# Side-chain substitutions in a minibinder against xylose isomerase

The target is xylose isomerase from Planctomycetota, possibly a single domain of it.

Target sequence: MNLEYAVDRLYEVGWLPMVGMELETLPDGRRYPSVLAVQREFARAGLELAIKHNLMFNCYRATWGPAGEPLDERHAADERHGTVVGACEREAAVYALAQLHEAQLRAAHSERQLASATA

Starting binder: SLEKTLKRIKKMKKFVRKLLKISRKLLKKYEEEGNDEKARKTEDAIEFLKAVLEFLEREERIVKAKMAS

Computed backbone of the complex, before any changes:
């Protein structure tokens, strides 16, 4: 697993670059958001993203949850919480953003099903 | 290639499971020795390895679903 795979996952969940977003470029020419741009996306959604280096295993853990609350690395993944692991900060950040978009898509789908059932 | 990715995930899962087994043995050793600092660090390592395994299991399900399409 590598940064290219993480970027594949991000585009698969429907992420598209926004005007003015700080982007980086893969060797194959595809664009992906910088770590800072990812953190801004989480902040815009009312969330916080923290990335920690695990020195023992030399990898990075990205944890996200509601802004203003302590981040709990053991929290089960849901619409407002998640954790991922990557080989570098960029990979972990991209994975986390993909996870967020996937959660938002699931939430939007559930809301439409409920609305249809009550109409 | 999805097949190469799946093989890599499975290999990583096997390695993480081996590390968990070793870490659980070390935890017992440190608890028996009364070495609270190393026991605490080993507990943290076990928690992290469990999170890695959970992440790999999710990615494996995604890759398998793509291969079935």
């Amino acid at each position: 697993m590598n940064l290219e795979y993480a970027v594949d996952r991000l585009y698969e969940v429907g992420w598209l670059p926004m005007v003015g977003m700080e982007l980086e470029t893969l060797p194959d020419g595809r664009r992906y958001p910088s770590v800072l741009a990812v953190q801004r996306e989480f902040a815009r959604a009312g969330l916080e993203l923290a990335i920690k280096h695990n020195l023992m295993f030399n990898c990075y853990r990205a944890t996200w949850g509601p802004a203003g609350e302590p981040l709990d690395e053991r929290h089960a993944a849901d619409e407002r919480h998640g954790t991922v692991v990557g080989a570098c900060e960029r990979e972990a950040a991209v994975y986390a953003l993909a996870q967020l978009h996937e959660a938002q898509l699931r939430a939007a789908h559930s809301e439409r099903q409920l609305a249809s059932a009550t109409a | 290639s999805l097949e190469k990715t799946l093989k890599r995930i499975k290999k990583m899962k096997k390695f993480v499971r081996k590390l968990l087994k070793i870490s659980r043995k070390l935890l017992k050793k440190y608890e028996e020795e009364g070495n609270d600092e190393k026991a605490r660090k080993t507990e943290d390592a076990i928690e992290f390895l469990k999170a890695v395994l959970e992440f790999l299991e999710r990615e494996e399900r995604i890759v398998k679903a793509k291969m079935a399409s």

All structures and effects on binding here are computed predictions, presumably reasonable guesses but not measurements.

## Phe55→Ser

Problem: Binder Phe55, on helix 2, rests against target Met1, Val84 and Tyr95. Is the interaction likely to be reinforced by Phe55→Ser?

Solution: No, it is predicted to be undermined, and the binder has no reliable placement. Serine is probably too small to cover this nonpolar patch. The starting binder remains the parent, the best design so far, on which the next is built.

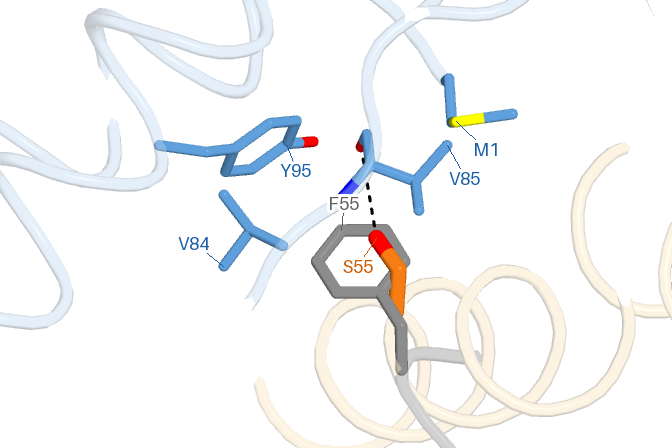
Phe55→Ser, with the old side chain gray, the new one orange, and target Met1, Val84, Val85 and Tyr95 blue. These views use one predicted model apiece and draw its polar contacts as dashes; a bond that most other predictions lack is treated as absent in the text.

## Ala51→Arg

Problem: Binder Ala51, on helix 2, only grazes target Arg61. Is predicted binding worse or better with Ala51→Arg?

Solution: Neither; it is about the same, and the parent stays. Two neighboring arginines might repel, but the pose is too uncertain to show where the new one lies.

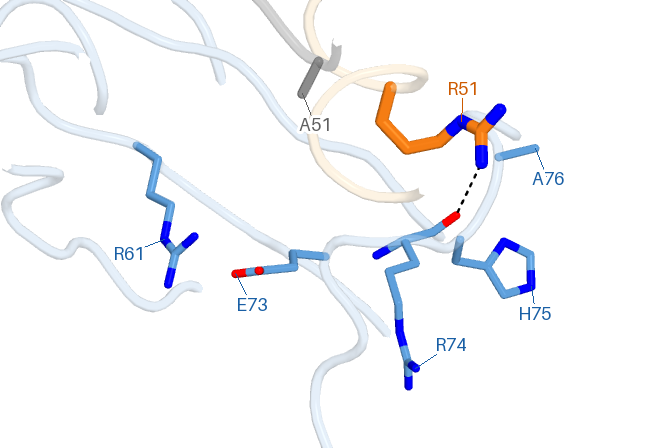
Ala51→Arg with target Arg61, Glu73, Arg74 and His75.

## Lys7→Ala and Phe55→His

Problem: Binder Lys7, on helix 1, has no lasting target contact, while Phe55 meets target Met1, Val84 and Tyr95. Do Lys7→Ala and Phe55→His leave predicted binding unchanged?

Solution: Yes, roughly, and neither is kept. No dependable pose emerges, but histidine's flat ring may replace phenylalanine better than serine does.

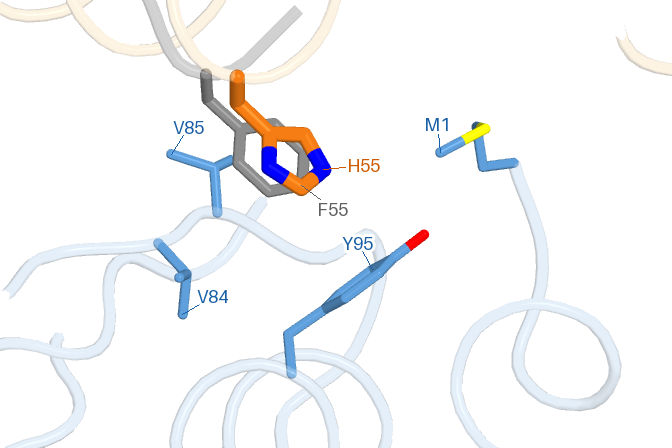
Phe55→His with target Met1, Val84, Val85 and Tyr95.

## Ala45→Val

Problem: Binder Ala45, on helix 2, lies against target Met56 and Phe57. Is Ala45→Val likely to reinforce the interaction?

Solution: No, it is predicted to stay much as it is, so the parent stands. The binder shifts, leaving Val45 without a steady partner. Its Val16 reaches target Phe57, and its Glu43 and Asp44 pair with target Arg74. Losses, including the salt bridge from binder Glu47 to target Arg61, may offset these gains.

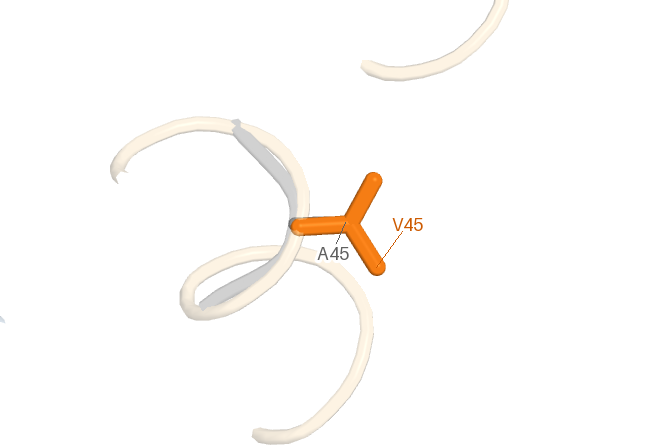
Ala45→Val, with the old binder laid onto the new pose and no target residue near enough to draw.

## Leu49→Arg and Lys66→Ser

Problem: On binder helix 2, Leu49 touches target Phe57 and Lys66 forms a salt bridge with target Glu12. Is predicted binding worse or better with Leu49→Arg and Lys66→Ser?

Solution: Worse, with no settled pose, and both are dropped. Putting a charge into a nonpolar contact could be responsible, as could losing the salt bridge.

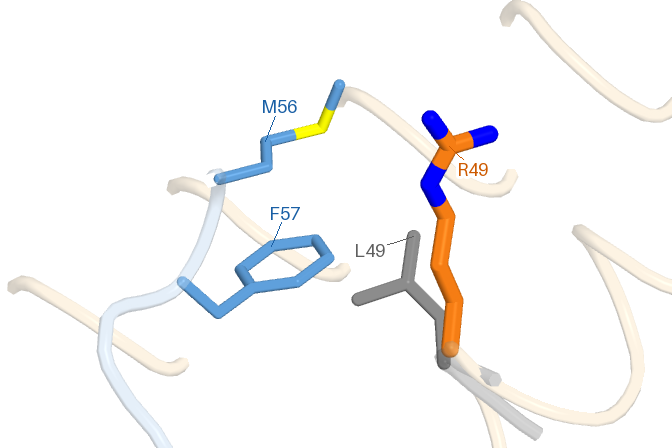
Leu49→Arg with target Met56 and Phe57.

## Val52→Ala, Arg58→Met and Glu59→Tyr

Problem: On binder helix 2, Val52 touches target Val85, and Arg58 hydrogen-bonds to the backbone of target Thr83. Binder Glu59 hydrogen-bonds to target Tyr5 and pairs with target Arg9. Do Val52→Ala, Arg58→Met and Glu59→Tyr leave binding unchanged?

Solution: No, predicted binding goes down, and the parent stays. The pose is uncertain. Shrinking a nonpolar side chain and removing charged partners may both contribute.

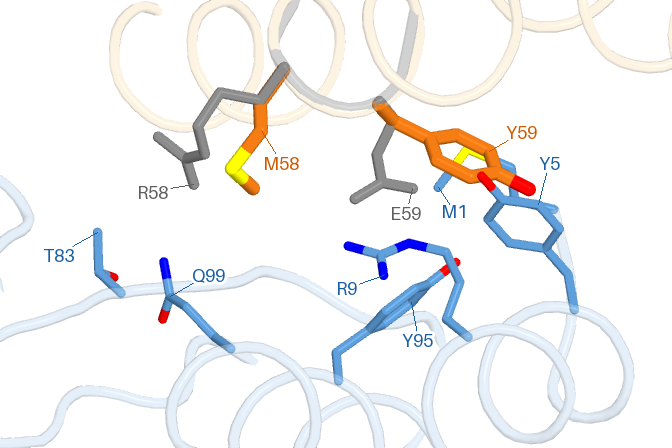
Glu59→Tyr and Arg58→Met overlaid on the earlier pose, with target Tyr5, Arg9, Thr83 and Tyr95.

## Ala51→Gln and Val52→Leu

Problem: Binder Ala51 brushes target Arg61, and binder Val52 sits against target Val85. Are Ala51→Gln and Val52→Leu likely to reinforce the interaction?

Solution: Yes, it is predicted to be reinforced, and this design becomes the parent. In a shifted pose, binder Gln51 meets target Thr83, while binder Leu52 and Phe15 meet target Phe57. Binder Glu43 and Asp44 pair with target Arg74, but binder Glu47 and Glu59 lose their bonds to target Arg61 and Tyr5, respectively. Fuller burial of target Phe57 may explain the gain, though neither substitution is tested alone.

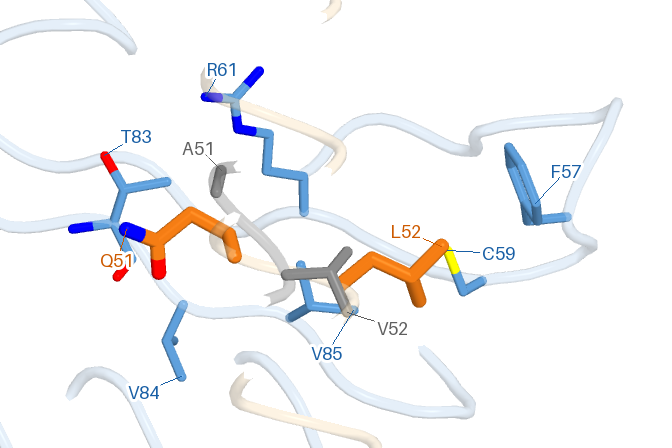
Ala51→Gln and Val52→Leu with target Phe57, Arg61, Thr83 and Val85.

## Gln51→Tyr, Leu52→Tyr and Phe55→Asn

Problem: Binder Gln51 and Leu52 touch target Thr83 and Phe57, respectively, and binder Phe55 now covers target Val85, Gly86 and Ala87. Is predicted binding worse or better with Gln51→Tyr, Leu52→Tyr and Phe55→Asn?

Solution: Far worse, and none is kept. The binder cannot be placed reliably. The tyrosines may crowd the interface, while asparagine gives up a ring's broad surface.

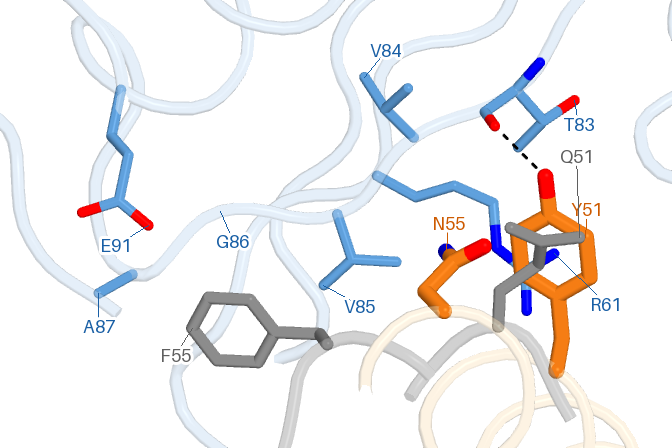
Gln51→Tyr and Phe55→Asn with target Thr83, Val84, Val85, Gly86 and Ala87.

## Glu47→Gln

Problem: Binder Glu47, on helix 2, leans on target Arg74. Does Glu47→Gln leave binding unchanged?

Solution: No, predicted binding goes down and the pose becomes doubtful, so glutamate stays. Glutamine has a similar shape but no charge, which suggests that a negative charge helps near target Arg61 and Arg74, even without a steady salt bridge.

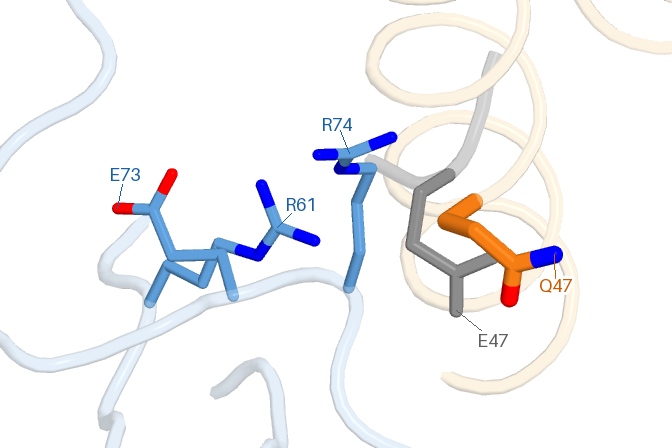
Glu47→Gln with target Arg61, Glu73 and Arg74.

## Glu43→Ala, Gln51→Ala and Lys66→Ala

Problem: On binder helix 2, Glu43 pairs with target Arg74, Gln51 touches target Thr83, and Lys66 hydrogen-bonds to target Asn2 and touches target Tyr5. Is changing all three to alanine likely to reinforce the interaction?

Solution: Yes, the predicted gain is large, and all three enter the parent. Binder Ala51 nestles against target Thr83 and Val84, while binder Ala43 and Ala66 make no lasting contact. Binder Asp44 gains a salt bridge to target Arg61, and binder Leu19 leaves target Phe57. Small, helix-favoring alanines may let the helix seat better.

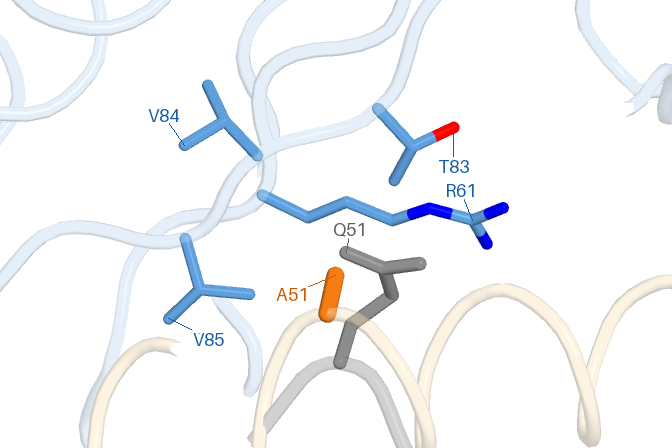
Gln51→Ala with target Arg61, Thr83, Val84 and Val85.

## Phe55→His

Problem: Binder Phe55 covers target Val85, Gly86 and Ala87, where a strand runs into a loop. Is predicted binding worse or better with Phe55→His?

Solution: Better, and His55 is carried forward. It touches the same residues, so contacts do not explain the gain. A polar ring may suit this site better than the patch position 55 faced at the start, when histidine, alongside Lys7→Ala, made little difference.

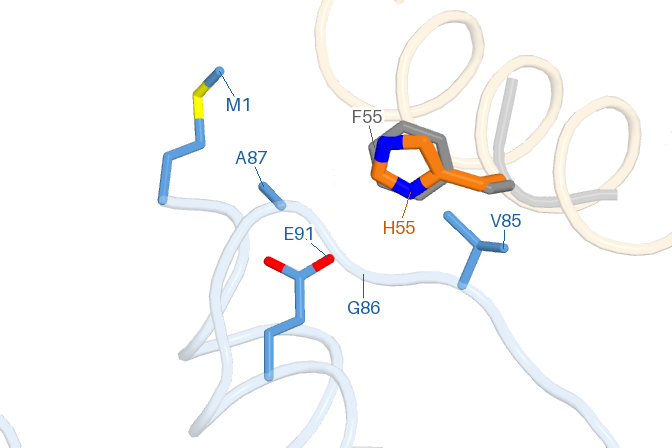
Phe55→His with target Val85, Gly86, Ala87 and Glu91.

## Phe48→Asp and His55→Trp

Problem: Binder Phe48, on helix 2, sits among target Asn54, Phe57, Cys59, Arg61 and Val85. Binder His55 covers target Val85 through Ala87. Do Phe48→Asp and His55→Trp leave binding unchanged?

Solution: No, predicted binding falls sharply, with no clear pose, and the parent stays. Burying aspartate in place of an aromatic ring is probably costly, and tryptophan may also be too bulky.

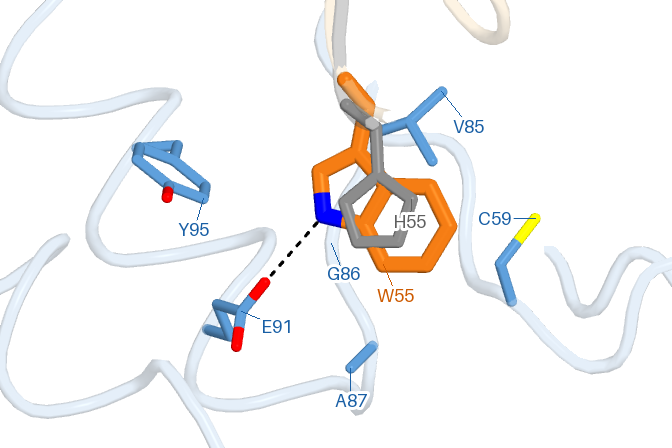
His55→Trp with target Val85, Gly86, Ala87, Glu91 and Tyr95.

## Arg40→His and Leu52→Ile

Problem: Binder Arg40, on helix 2, just reaches target Glu73, and binder Leu52 presses on target Phe57. Are Arg40→His and Leu52→Ile likely to reinforce the interaction?

Solution: No, it is predicted to be undermined, and both are dropped. His40 has no steady partner, while Ile52 still touches target Phe57. Isoleucine's branching near the backbone may fit less well, or losing a positive charge near an acidic target loop may matter.

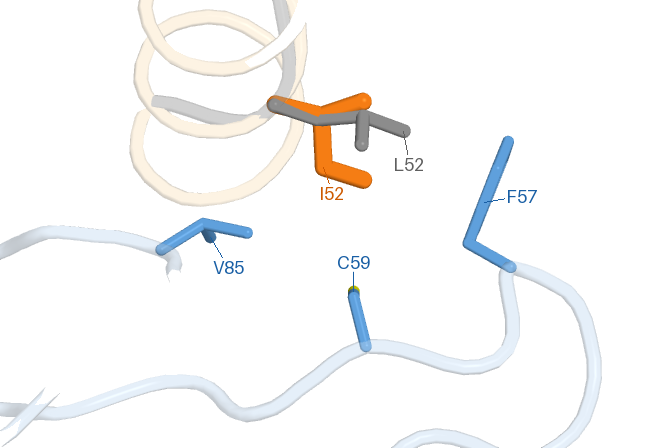
Leu52→Ile with target Phe57, Cys59 and Val85.

## Ala43→Tyr and Ala51→Arg

Problem: Binder Ala43 has no regular target contact, whereas Ala51 lies close against target Thr83, Val84 and Val85. Is predicted binding worse or better with Ala43→Tyr and Ala51→Arg?

Solution: Far worse, with no trustworthy pose, so both alanines stay. Arginine was tolerated in the starting binder but may lack room now that position 51 abuts the target strand. The tyrosine could also contribute.

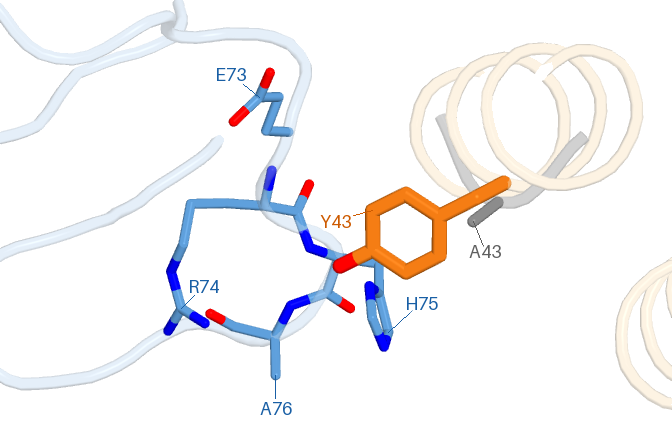
Ala43→Tyr overlaid on the earlier pose, with target Glu73, Arg74, His75 and Ala76.

## Ser23→Asp and Leu52→Phe

Problem: Binder Ser23, on helix 1, makes no lasting target contact, and Leu52 meets target Phe57. Do Ser23→Asp and Leu52→Phe leave binding unchanged?

Solution: No, predicted binding drops steeply, and neither is kept. The pose is unresolved. Like tyrosine earlier, phenylalanine may be too large at position 52, although aspartate could also destabilize helix 1.

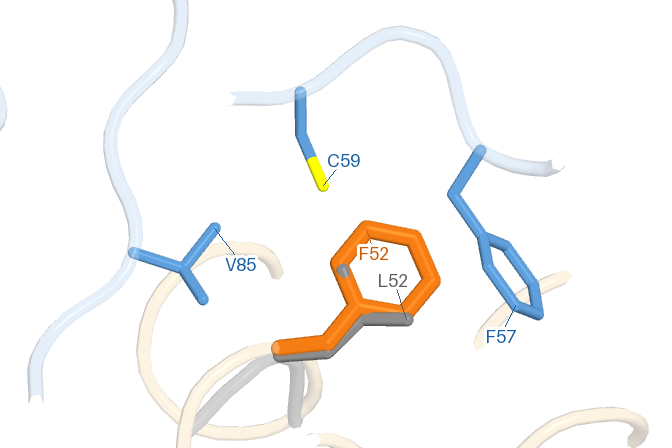
Leu52→Phe overlaid on the earlier pose, with target Phe57, Cys59 and Val85.

## Ala66→Lys

Problem: Binder Ala66, near the end of helix 2, has no steady target partner. Is Ala66→Lys likely to reinforce the interaction?

Solution: No, it is predicted to be greatly undermined, with no reliable placement, and Ala66 stays. This lone reversal suggests that Lys66→Ala contributed to the earlier gain from three alanines. Contacts do not explain why, since lysine had target partners in earlier parents.

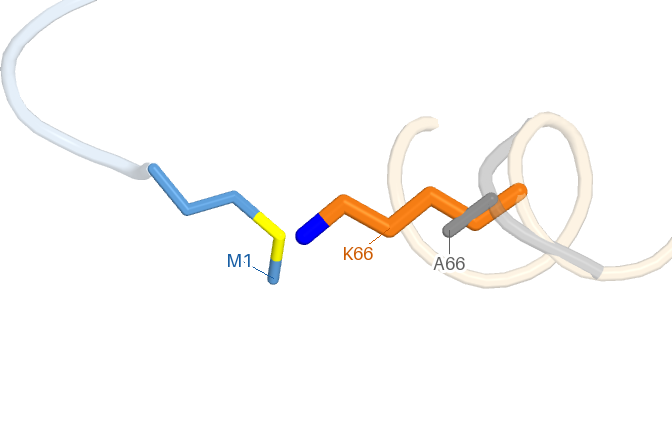
Ala66→Lys overlaid on the earlier pose, with target Met1.

## Met12→Trp, Phe48→Met and Ile62→Gln

Problem: Binder Met12, on helix 1, touches target Phe57. On helix 2, Phe48 sits among target Asn54, Phe57, Cys59, Arg61 and Val85, and Ile62 meets target Met1 and Tyr5. Is predicted binding worse or better with Met12→Trp, Phe48→Met and Ile62→Gln?

Solution: Far worse, with no settled pose, and the parent stands. Both designs that replace Phe48 fare badly, suggesting that its ring matters, but neither isolates it. Added bulk at 12 or polarity at 62 may also hurt.

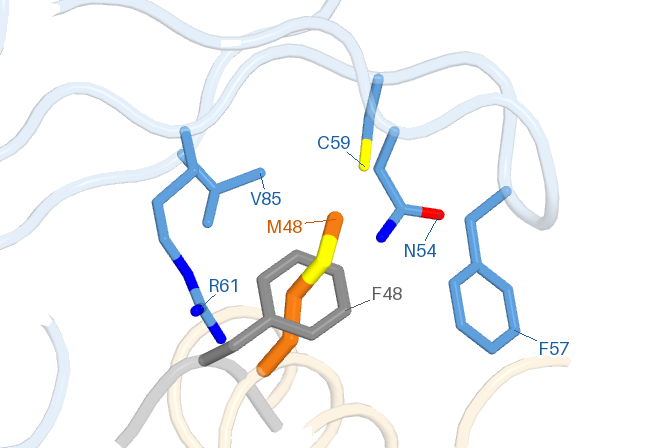
Phe48→Met with target Asn54, Phe57, Cys59, Arg61 and Val85.

## Glu47→Gly and Arg58→Gln

Problem: Binder Glu47 skims target Arg61, Arg74, His75 and Thr83. Binder Arg58 rests on target Tyr95 and hydrogen-bonds to it and to the backbone of target Val85. Do Glu47→Gly and Arg58→Gln leave binding unchanged?

Solution: No, predicted binding goes far down, and both are dropped. The pose is uncertain. Glycine removes a charge and may loosen the helix, while glutamine may be too short for arginine's hydrogen bonds.

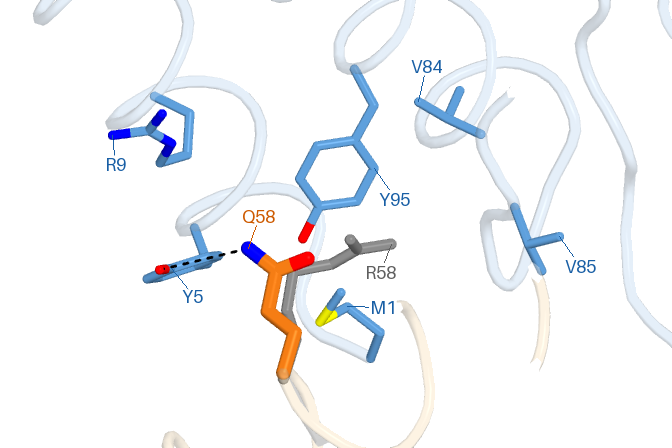
Arg58→Gln with target Val84, Val85 and Tyr95.

## Asp44→Trp and His55→Tyr

Problem: Binder Asp44, on helix 2, forms a salt bridge with target Arg61, and binder His55 covers target Val85 through Ala87. Are Asp44→Trp and His55→Tyr likely to reinforce the interaction?

Solution: Yes, it is predicted to be reinforced, and both are kept. Trp44 makes a backbone hydrogen bond with target Arg61 and spreads over target Arg61, Thr63, Leu71 and Asp72. Tyr55 lies on target Val85 and Gly86. Binder Leu52 gains contact with target Val85 as binder Ala51 loses it, and binder Ile62 leaves target Met1. Tryptophan's broad surface may outweigh the lost salt bridge, but either substitution could supply the gain.

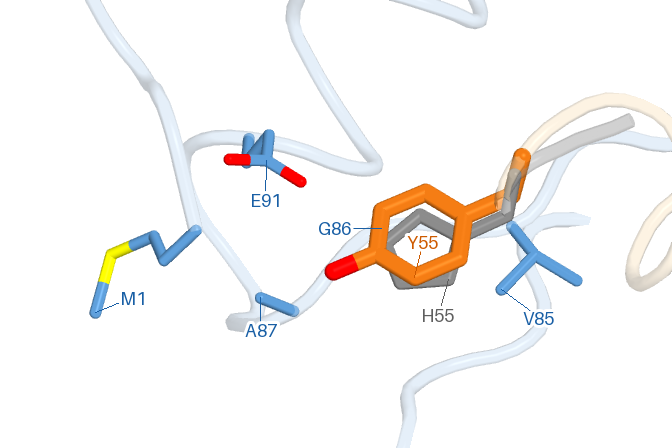
His55→Tyr with target Val85, Gly86, Ala87 and Glu91.

## The final design

This last design is the best overall and is predicted to bind far better than the start. It carries Glu43→Ala, Asp44→Trp, Val52→Leu, Phe55→Tyr and Lys66→Ala, and its interface is modelled with confidence.

Final binder: SLEKTLKRIKKMKKFVRKLLKISRKLLKKYEEEGNDEKARKTAWAIEFLKALLEYLEREERIVKAAMAS

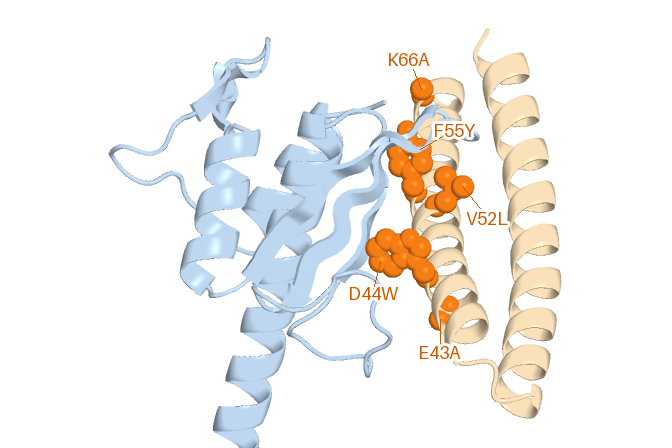
The whole final complex, with the target pale blue, the binder pale orange, and side chains that differ from the start as orange spheres.

## What this target wants from a binder

The predictions favor a nonpolar center on binder helix 2, with Phe48 and Leu52 against target Phe57 and Val85. Binder Met12 and Phe15 add cover for target Phe57 from helix 1. Beside this center, they favor a small alanine at binder position 51 and a polar ring at 55, either histidine or, together with Trp44, tyrosine. That tryptophan extends the interface toward target Thr63 and Leu71.

Toward the edges, the favored binder has a negative charge at 47, an arginine at 58 that hydrogen-bonds to target Tyr95, a nonpolar Ile62 against target Tyr5, and alanines at 43 and 66.

Single substitutions argue against serine at 55, glutamine at 47 and lysine at 66. Combined substitutions, less conclusively, argue against replacing Phe48 or Arg58, putting a ring or isoleucine at 52, and enlarging position 51 once it lies against the target strand.